# Substitutions in an antibody against a Rotaria SAM domain-containing protein

The target is a SAM domain-containing protein from Rotaria, its residues written without a prefix: MVVSTSLNVVSRRPERFTPSDVAAFVRGIDPSFDSLASRFLQEEIDGKALLLLTTDTLMRHMGLKLGPSLKIVHHIEKLKKT

The starting antibody Fv has heavy (H:) and light (L:) chains, each numbered sequentially: VH: QVQLQQSGAELARPGASVKLSCKASGYDFDYSAIQWLKQRPGQGLEWIGAILPGLNATKFTQKFKDKATLTADKSSTTAYMQLSSLASEDSAVYYCARGLREYGLFAYWGQGTTLTVSS VL: QAVVTQESALTTSPGETVTLTCRSSTGAVTEENDVNWVQEKPDHLFTGLIGGTSKRIPGVPARFSGSLIGDKAALIITGAQTEDEAIYFCALELDDDTVFGGGTKLTVL

Here is the predicted structure of the unmutated complex.
């Protein structure tokens, strides 16, 4: 209700996101993505890597289902467009 | 074309609260963080904090974390900053600004809102 | 608490090259500080010039460039024009916060 978290994603360009920033970005996409965010952190995906992800990479390398993969890629593509 | 349009000048009394607005257009509001800054006469700029509307994520400097509250309304593409417990040192011009991908966080600026806290 | 320092004032002439600098109290300025340069004209008209240390924001005249020189960030105006008379601020990302310099008043005579 009150803005509850101080996150570096608001003070960094996407290309400079740390793995923690990327995890925060993923968690912010959908309330159900908490465990997915943890997977991104475990895979040490930083901002540069995030911007290179595709649906195929998410499904093939991280074992994500098609729905979550499409959702994440959609938000990545939006992030690339400013 | 104007990307960030700020609300008009405010006059407030000590102890009151004020809510300043920053209307965005011409870009994807949800995915570009809105930065907030303060400029007092004869002073430089102070970064207050920022909000990423798509995630409702915020960050503040230590100085402003108990003074400012940042919110955003995605349907109207408007960011808001509420300043509470106003004092004379809160009199300043307040700006919103936004980034542009690899071009940093301060590419485009609003026109500023003057806040006067007085008597 | 970090302090970002800029020249308080510089004077140049039309056609000359002028360099404005930006120094951090915490150490050398690097690419990790993600430097921005911003122009303020009367009356409170702010325009971004450079971001990501050296990337010219679209629409900004080519005479403006950004770089790192020694331990400082620099804004270089090659062939200054009278309309470049303004106040120029740098901003650095330091310890996950943004810190602005005090601004340099550039006079073009």
């Amino acid at each position: 209700m009150v803005v509850s978290t101080s996150l570096n994603v608001v003070s960094r360009r996407p290309e400079r996101f740390t793995p923690s920033d990327v995890a925060a970005f993923v968690r912010g996409i959908d309330p159900s993505f908490d465990s997915l965010a943890s997977r991104f952190l475990q895979e040490e995906i930083d901002g540069k890597a995030l911007l290179l992800l595709t649906t195929d990479t998410l499904m093939r390398h991280m074992g994500l289902k098609l729905g979550p993969s499409l959702k994440i890629v959609h938000h990545i593509e939006k992030l690339k467009k400013t | 074309q104007v990307q960030l349009q700020q609300s008009g000048a405010e006059l407030a009394r000590p102890g009151a609260s004020v809510k300043l607005s920053c209307k965005a257009s011409g870009y994807d509001f949800d995915y570009s963080a809105i930065q907030w800054l303060k400029q007092r006469p004869g002073q430089g700029l102070e970064w207050i904090g920022a909000i990423l509307p798509g995630l409702n994520a915020t960050k503040f400097t230590q100085k402003f974390k108990d003074k400012a509250t940042l919110t955003a309304d995605k349907s109207s593409t408007t960011a808001y900053m509420q300043l509470s417990s106003l004092a004379s040192e809160d009199s300043a011009v307040y700006y919103c600004a936004r980034g542009l991908r690899e071009y940093g966080l301060f590419a485009y600026w609003g026109q500023g809102t003057t806040l006067t806290v007085s008597s | 608490q970090a302090v970002v320092t800029q020249e308080s004032a510089l004077t140049t002439s039309p056609g000359e090259t002028v360099t404005l600098t930006c120094r951090s109290s915490t150490g050398a300025v690097t690419e990790e500080n993600d430097v921005n340069w911003v122009q303020e004209k009367p009356d409170h008209l702010f325009t971004g010039l450079i971001g990501g240390t050296s990337k010219r924001i679209p629409g900004v005249p080519a005479r403006f460039s950004g770089s790192l020189i020694g331990d400082k960030a620099a804004l270089i105006i090659t062939g200054a024009q009278t309309e470049d008379e303004a106040i120029y601020f740098c901003a650095l990302e330091l310890d996950d916060d943004t810190v602005f310099g005090g601004g340099t008043k550039l006079t073009v005579l």

All structures and outcomes here are a model's predictions, plausible but untested by experiment.

## Round 1

Histidine in place of H:Gln35 and lysine in place of H:Arg101 are together predicted to be neutral. Position 35 trades a hydrogen bond to the Val10 backbone for packing against Ser11. The lysine, in CDR-H3, keeps arginine's hydrogen bond to the Lys80 backbone but loses the salt bridge with Glu15, which suggests that this bridge is dispensable. The starting design remains the running best.

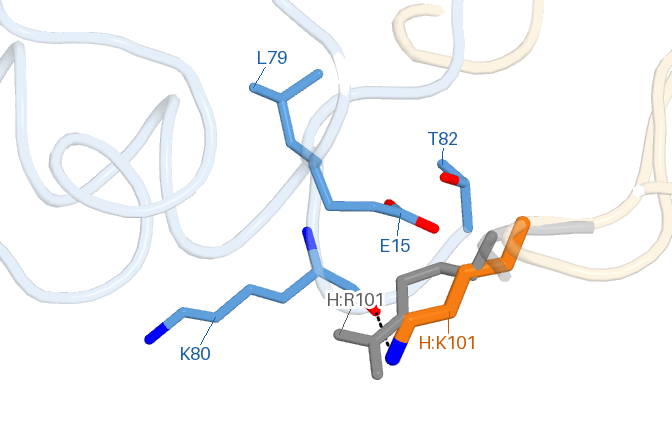
Lysine (orange) in place of H:Arg101 (gray), with target residues Glu15, Lys80 and Thr82 in blue. Here and below, any dashes link polar atoms that lie close in one sampled model; only those that persist from model to model count as bonds in the text.

## Round 2

With asparagine in place of H:Tyr31, serine in place of H:Thr58 and glutamine in place of H:Gly104, the design ranks worse. No reliable pose emerges. The tyrosine, in CDR-H1, lies against His75 and Lys78 and hydrogen-bonds to His75, so losing its ring may matter, although the other substitutions could share the blame.

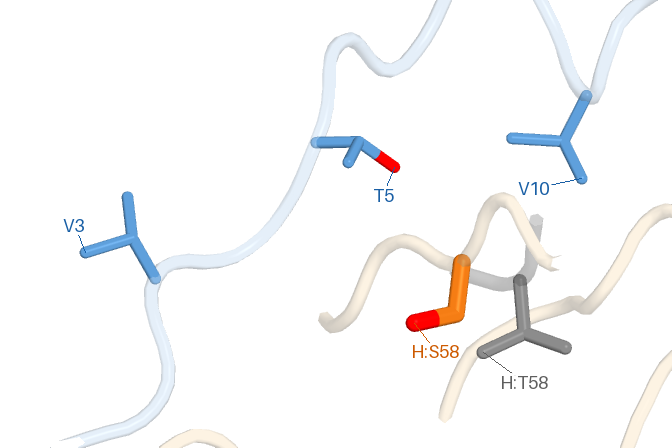
Serine in place of H:Thr58, with target Val3, Thr5 and Val10.

## Round 3

Glutamate in place of H:Gln35, glycine in place of H:Asn56 and serine in place of L:Glu32 make a poorer predicted binder. Its placement is uncertain, leaving only the old contacts as clues. Serine cannot reproduce the salt bridge from L:Glu32 to Arg16, and charged glutamate cannot donate a hydrogen bond to the Val10 backbone as glutamine can. H:Asn56 has no consistent contact to lose.

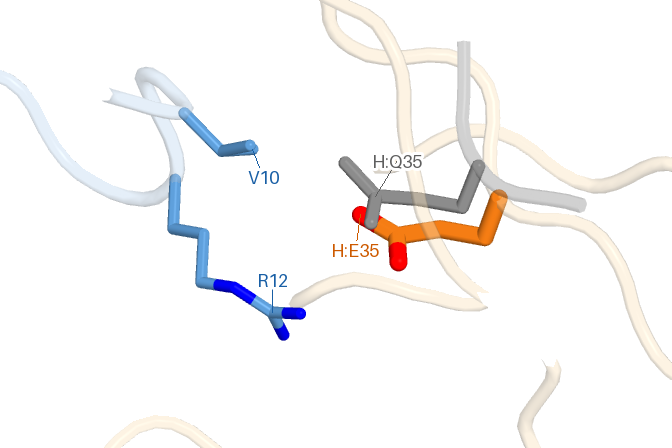
Glutamate in place of H:Gln35, with target Val10 and Arg12.

## Round 4

On its own, glutamine in place of H:Arg101 is predicted to be deleterious. The arginine pairs with Glu15, hydrogen-bonds to the Lys80 backbone and rests against Lys80 and Thr82. The variant cannot be placed with confidence, perhaps because the shorter, uncharged side chain fails to replace those contacts in this particular background.

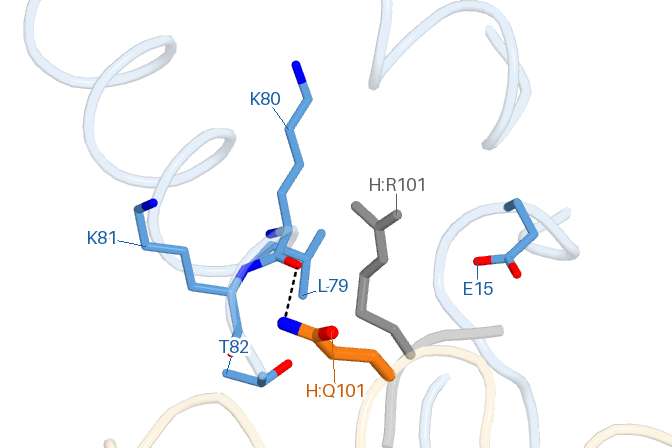
Glutamine in place of H:Arg101, with target Glu15, Lys80 and Thr82.

## Round 5

This round puts leucine in place of H:Ile51, phenylalanine in place of H:Leu55 and glycine in place of H:Glu102, and predicted affinity falls. Glycine removes a negative charge near Glu15, yet the model finds no dependable arrangement. H:Leu55 sits against Phe25 and Gly28, where a rigid ring may fit poorly, whereas H:Ile51 only grazes Val10. The effects cannot be separated.

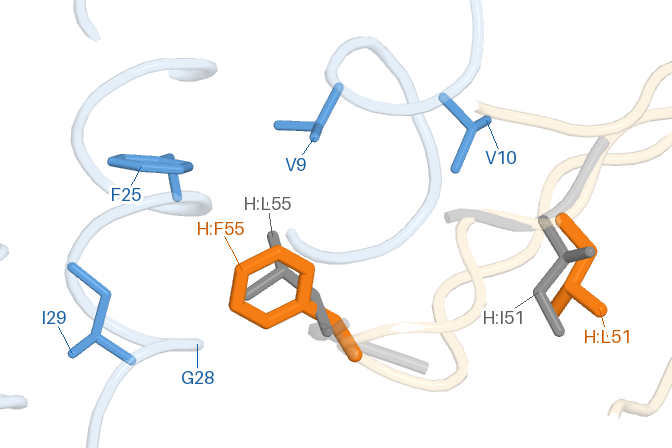
Phenylalanine in place of H:Leu55 and leucine in place of H:Ile51, with target Val10, Phe25 and Gly28.

## Round 6

Isoleucine in place of H:Ala50 ranks worse. The alanine's methyl group, in CDR-H2, meets Val10, and enlarging it leaves the binding mode unresolved. There is probably too little room for a branched side chain.

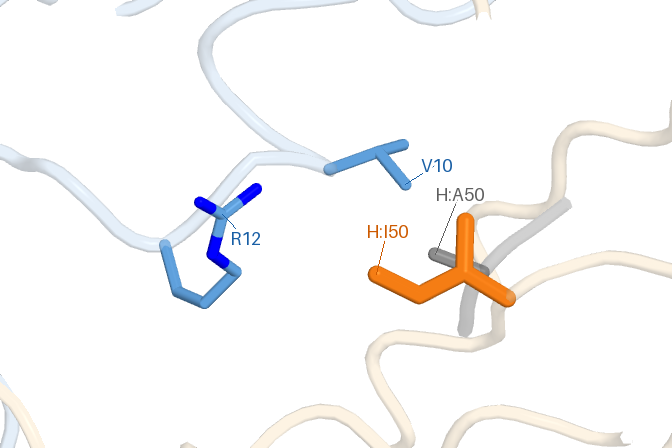
Isoleucine in place of H:Ala50, with target Val10 and Arg12.

## Round 7

Isoleucine in place of H:Thr58, lysine in place of H:Glu102 and serine in place of L:Asp34 leave predicted affinity about unchanged. Position 102 sheds its repulsion with Glu15 and gains a main-chain hydrogen bond with Thr82. However, position 58 loses its main-chain bond with Leu7, and the salt bridge from L:Asp34 to Arg13 disappears. Gains and losses may cancel, and the starting design stays.

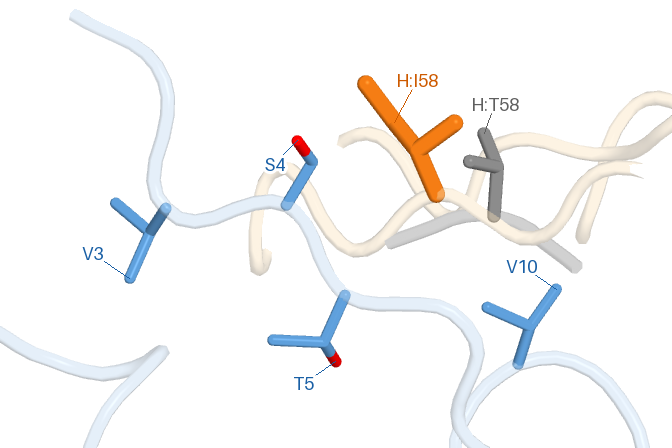
Isoleucine in place of H:Thr58, with target Ser4, Thr5 and Val10.

## Round 8

With isoleucine in place of H:Leu55 and threonine in place of H:Lys59, predicted affinity rises sharply. Both lie in CDR-H2. Isoleucine, which branches closer to the backbone, keeps the contacts with Phe25 and Gly28 and adds Ile29, apparently suiting this nonpolar helix face. Threonine gives up a hydrogen bond to Asn8 for one to the Thr5 backbone and adds packing against Leu7.

The pose also shifts, bringing H:Leu52 against Val10 and Arg12. Neither substitution can take sole credit, and both enter the running best.

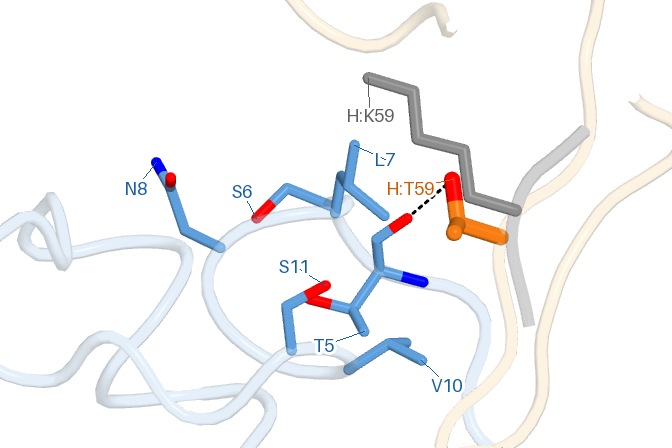
Threonine in place of H:Lys59, with target Thr5, Ser6, Leu7, Asn8 and Val10.

## Round 9

Arginine in place of H:Glu102 and tryptophan in place of L:Thr98 are jointly predicted to be deleterious. Neither original residue has much contact. The tryptophan hydrogen-bonds to the Ser11 backbone, while the arginine merely brushes Arg13, Glu15 and Lys80. The antibody moves, breaking hydrogen bonds from H:Tyr31 to Arg12 and from H:Thr59 to Thr5, which may outweigh the gains.

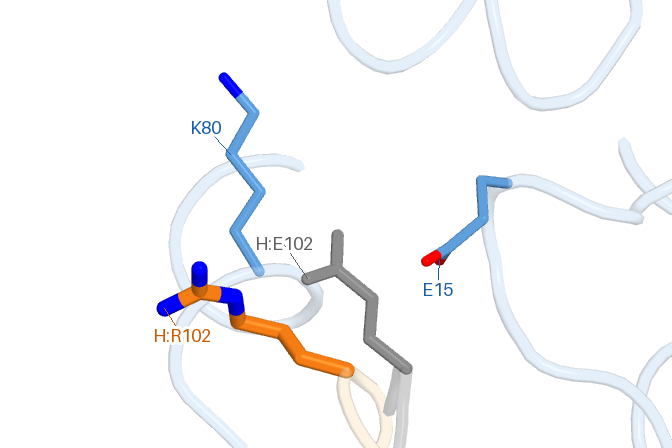
Arginine in place of H:Glu102, with target Glu15 and Lys80 and the old binder laid onto the new pose.

## Round 10

Lysine in place of H:Thr59, glutamine in place of H:Arg101 and tryptophan in place of L:Thr98 give a better predicted binder. The restored lysine regains its hydrogen bond to Asn8, and tryptophan again bonds to the Ser11 backbone. Glutamine forfeits the Glu15 salt bridge but removes a positive charge near Arg12, lies against Lys80 and forms a main-chain bond with Thr82. In the shifted pose, H:Tyr31 reaches Phe25 and Leu79.

All three are carried forward. The glutamine and tryptophan each appear in an earlier design that ranks worse, so their value probably depends on the surrounding residues and the pose.

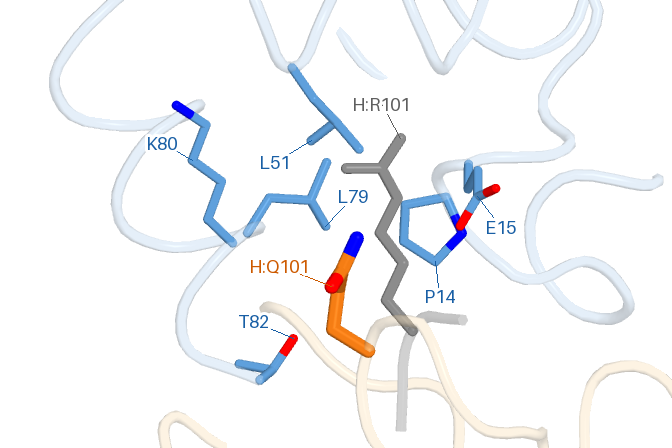
Glutamine in place of H:Arg101, with target Glu15, Lys80 and Thr82 and the old binder laid onto the new pose.

## Round 11

Leucine in place of H:Ala50 ranks far worse. The alanine contacts Val10 in the running best, and the variant has no trustworthy pose. As with isoleucine, crowding is the likeliest explanation.

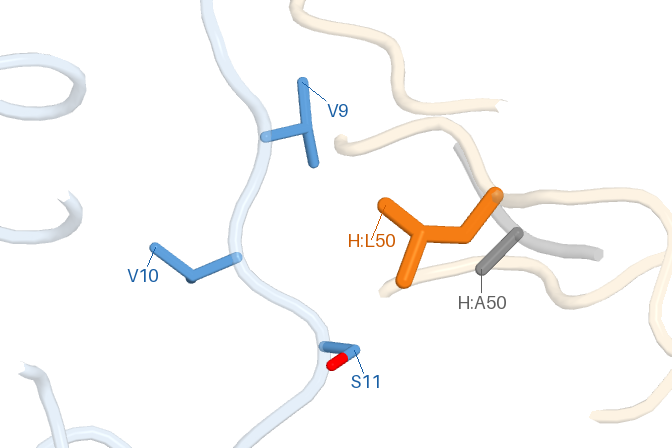
Leucine in place of H:Ala50, with target Val9, Val10 and Ser11.

## Round 12

Leucine in place of L:Glu93 is predicted to be beneficial. The glutamate's salt bridge with Arg16 goes, and leucine only skims Ser11 and Arg12. Its CDR-L3 neighbors gain contacts, however: the L:Asp96 backbone hydrogen-bonds to Ser11, and L:Trp98 settles against the same residue. The benefit may therefore be indirect, through better seating of the loop. Leucine joins the running best.

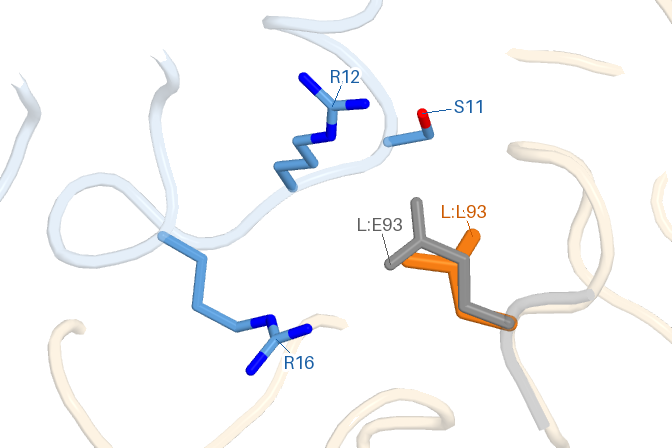
Leucine in place of L:Glu93, with target Ser11, Arg12 and Arg16.

## Round 13

With aspartate in place of H:Gly54, predicted affinity falls. The glycine lightly touches Gly28 and Ile29. Aspartate forms a hydrogen bond to His75, but H:Tyr31 loses its own bond to His75 and its contact with Phe25. The new interaction seems to displace more useful ones.

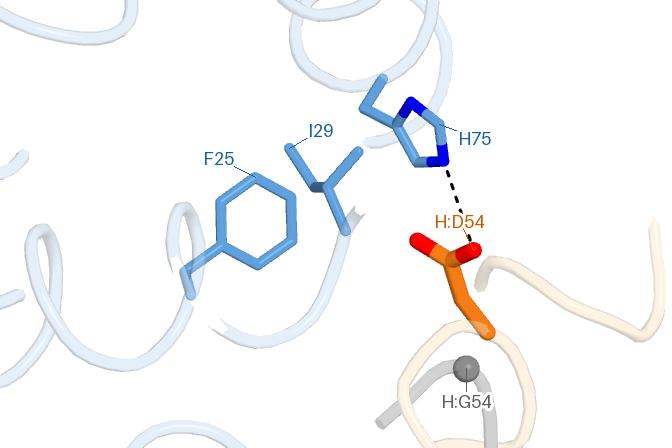
Aspartate in place of H:Gly54, with target Phe25, Ile29 and His75.

## Round 14

Tryptophan in place of H:Ala57 and glutamine in place of H:Tyr103 produce a much poorer predicted binder. Position 103 hardly meets Arg13 either way. Tryptophan keeps alanine's contact with Leu7 and extends to Val9 and Ala24, while H:Leu52 loses Val9 and Phe25. The large ring may push its neighbor aside, though it is not tested alone.

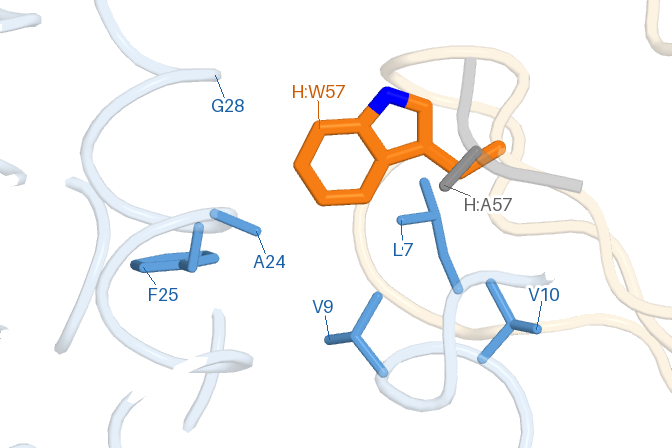
Tryptophan in place of H:Ala57, with target Leu7, Val9 and Ala24.

## Round 15

Glycine in place of H:Asp28 is predicted to be deleterious. This CDR-H1 aspartate lies against Lys78 and forms a salt bridge with it, whereas glycine makes only a glancing contact with Thr82. The charge pair appears useful, although added loop flexibility could also contribute.

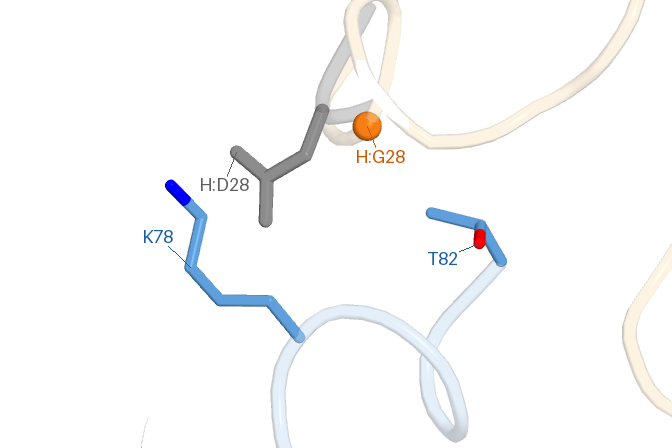
Glycine in place of H:Asp28, with target Lys78 and Thr82.

## Round 16

With phenylalanine in place of H:Ala33 and aspartate in place of L:Gly52, the design ranks far worse. The ring reaches beyond Val10 to Ser11 and Phe17. Where glycine scarcely touches Arg13, aspartate pairs with Arg13 and Arg16 but also approaches the like-charged Glu15. Meanwhile, H:Gln35 and H:Ala50 lose their contacts with Val10, and H:Trp47 loses Ser11. Crowding, repulsion or both may be responsible.

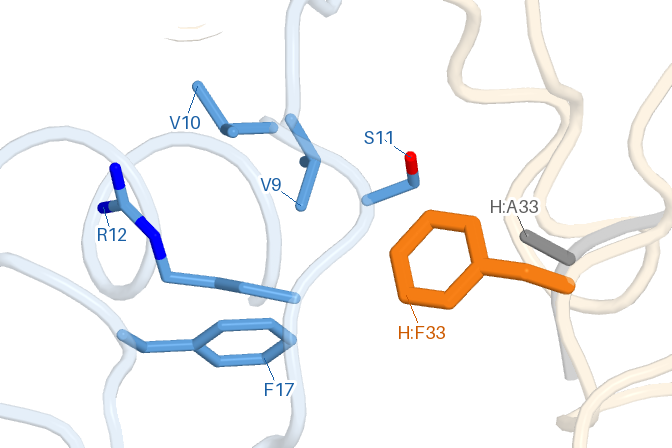
Phenylalanine in place of H:Ala33, with target Val10, Ser11 and Phe17.

## Round 17

Proline in place of H:Leu52 is predicted to be strongly deleterious. Leucine spans Val9 and Phe25, and without it the model settles on no convincing complex. Proline probably cannot cover that hydrophobic surface and may also distort CDR-H2.

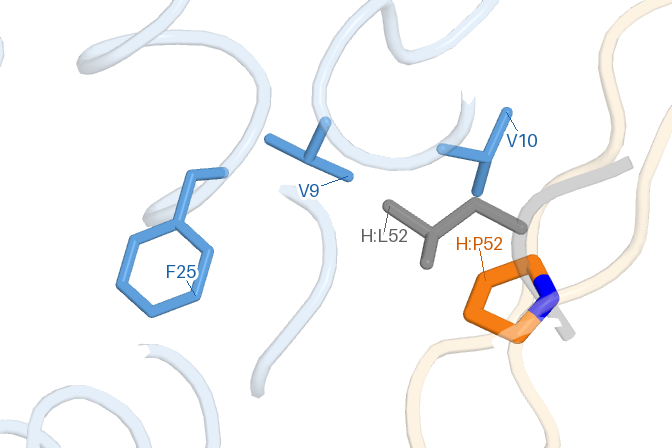
Proline in place of H:Leu52, with target Val9, Val10 and Phe25.

## Round 18

Given leucine in place of H:Ala57 and phenylalanine in place of L:Leu93, predicted affinity falls steeply. Position 57 moves from Leu7 to Val9 and Val10, and phenylalanine makes fuller contact with Ser11 and Arg12 while adding Asn8. Yet H:Leu52 again loses Val9, and H:Ile55 loses Ile29. This resembles round 14 and points toward bulk at position 57, without isolating it.

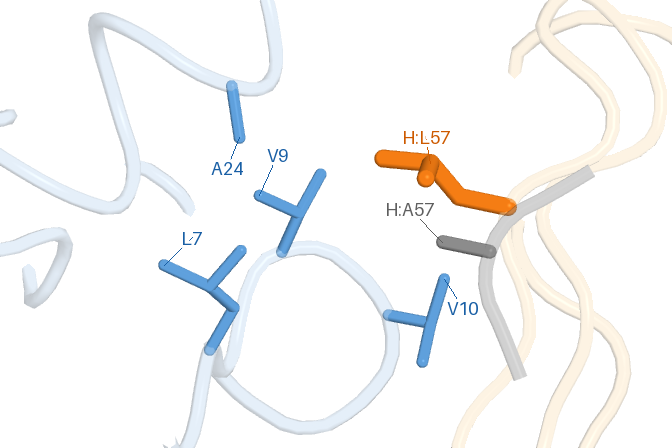
Leucine in place of H:Ala57, with target Leu7, Val9 and Val10.

## The final design and what the target wants

The best design overall comes from round 12. It carries H:Ile55, H:Gln101, L:Leu93 and L:Trp98, has a confidently modelled interface and ranks far better than the start.

Its sequence is: VH: QVQLQQSGAELARPGASVKLSCKASGYDFDYSAIQWLKQRPGQGLEWIGAILPGINATKFTQKFKDKATLTADKSSTTAYMQLSSLASEDSAVYYCARGLQEYGLFAYWGQGTTLTVSS VL: QAVVTQESALTTSPGETVTLTCRSSTGAVTEENDVNWVQEKPDHLFTGLIGGTSKRIPGVPARFSGSLIGDKAALIITGAQTEDEAIYFCALLLDDDWVFGGGTKLTVL

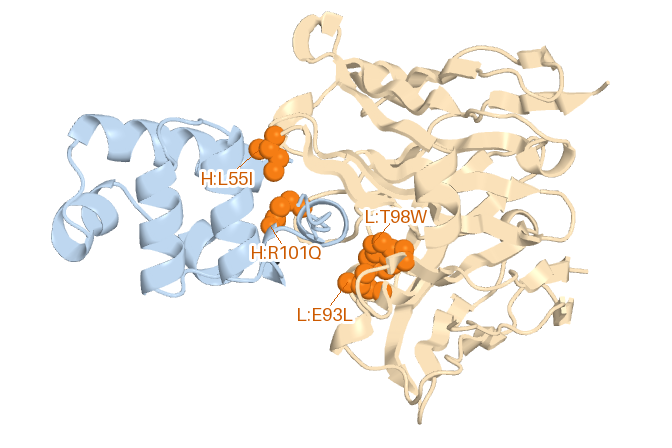
The final complex, with the target pale blue, the binder pale orange and side chains that differ from the start as orange spheres.

The predictions favor hydrophobic cover over Val9, Phe25, Gly28 and Ile29, supplied by the aliphatic H:Leu52 and H:Ile55. Beside them, H:Tyr31 offers an aromatic ring for broad packing and a hydrogen bond to His75. Small side chains are preferred at H:Ala50 against Val10, and probably at H:Ala33 and H:Ala57.

Among polar contacts, the favored design pairs acidic residues with the target's basic ones: H:Asp28 with Lys78, L:Glu32 with Arg16, L:Asp34 with Arg13 and L:Asp96 with Arg12. Only the first is tested alone. Hydrogen bonds link H:Gln35 to Val10, H:Lys59 to Asn8 and L:Trp98 to Ser11, and in this setting the uncharged H:Gln101 and L:Leu93 serve well.

The predictions argue against bulk around Val10 and Leu7, proline in place of H:Leu52 and aspartate in place of H:Gly54. They disfavor new contacts that come at the expense of the packing around Val9 and Phe25.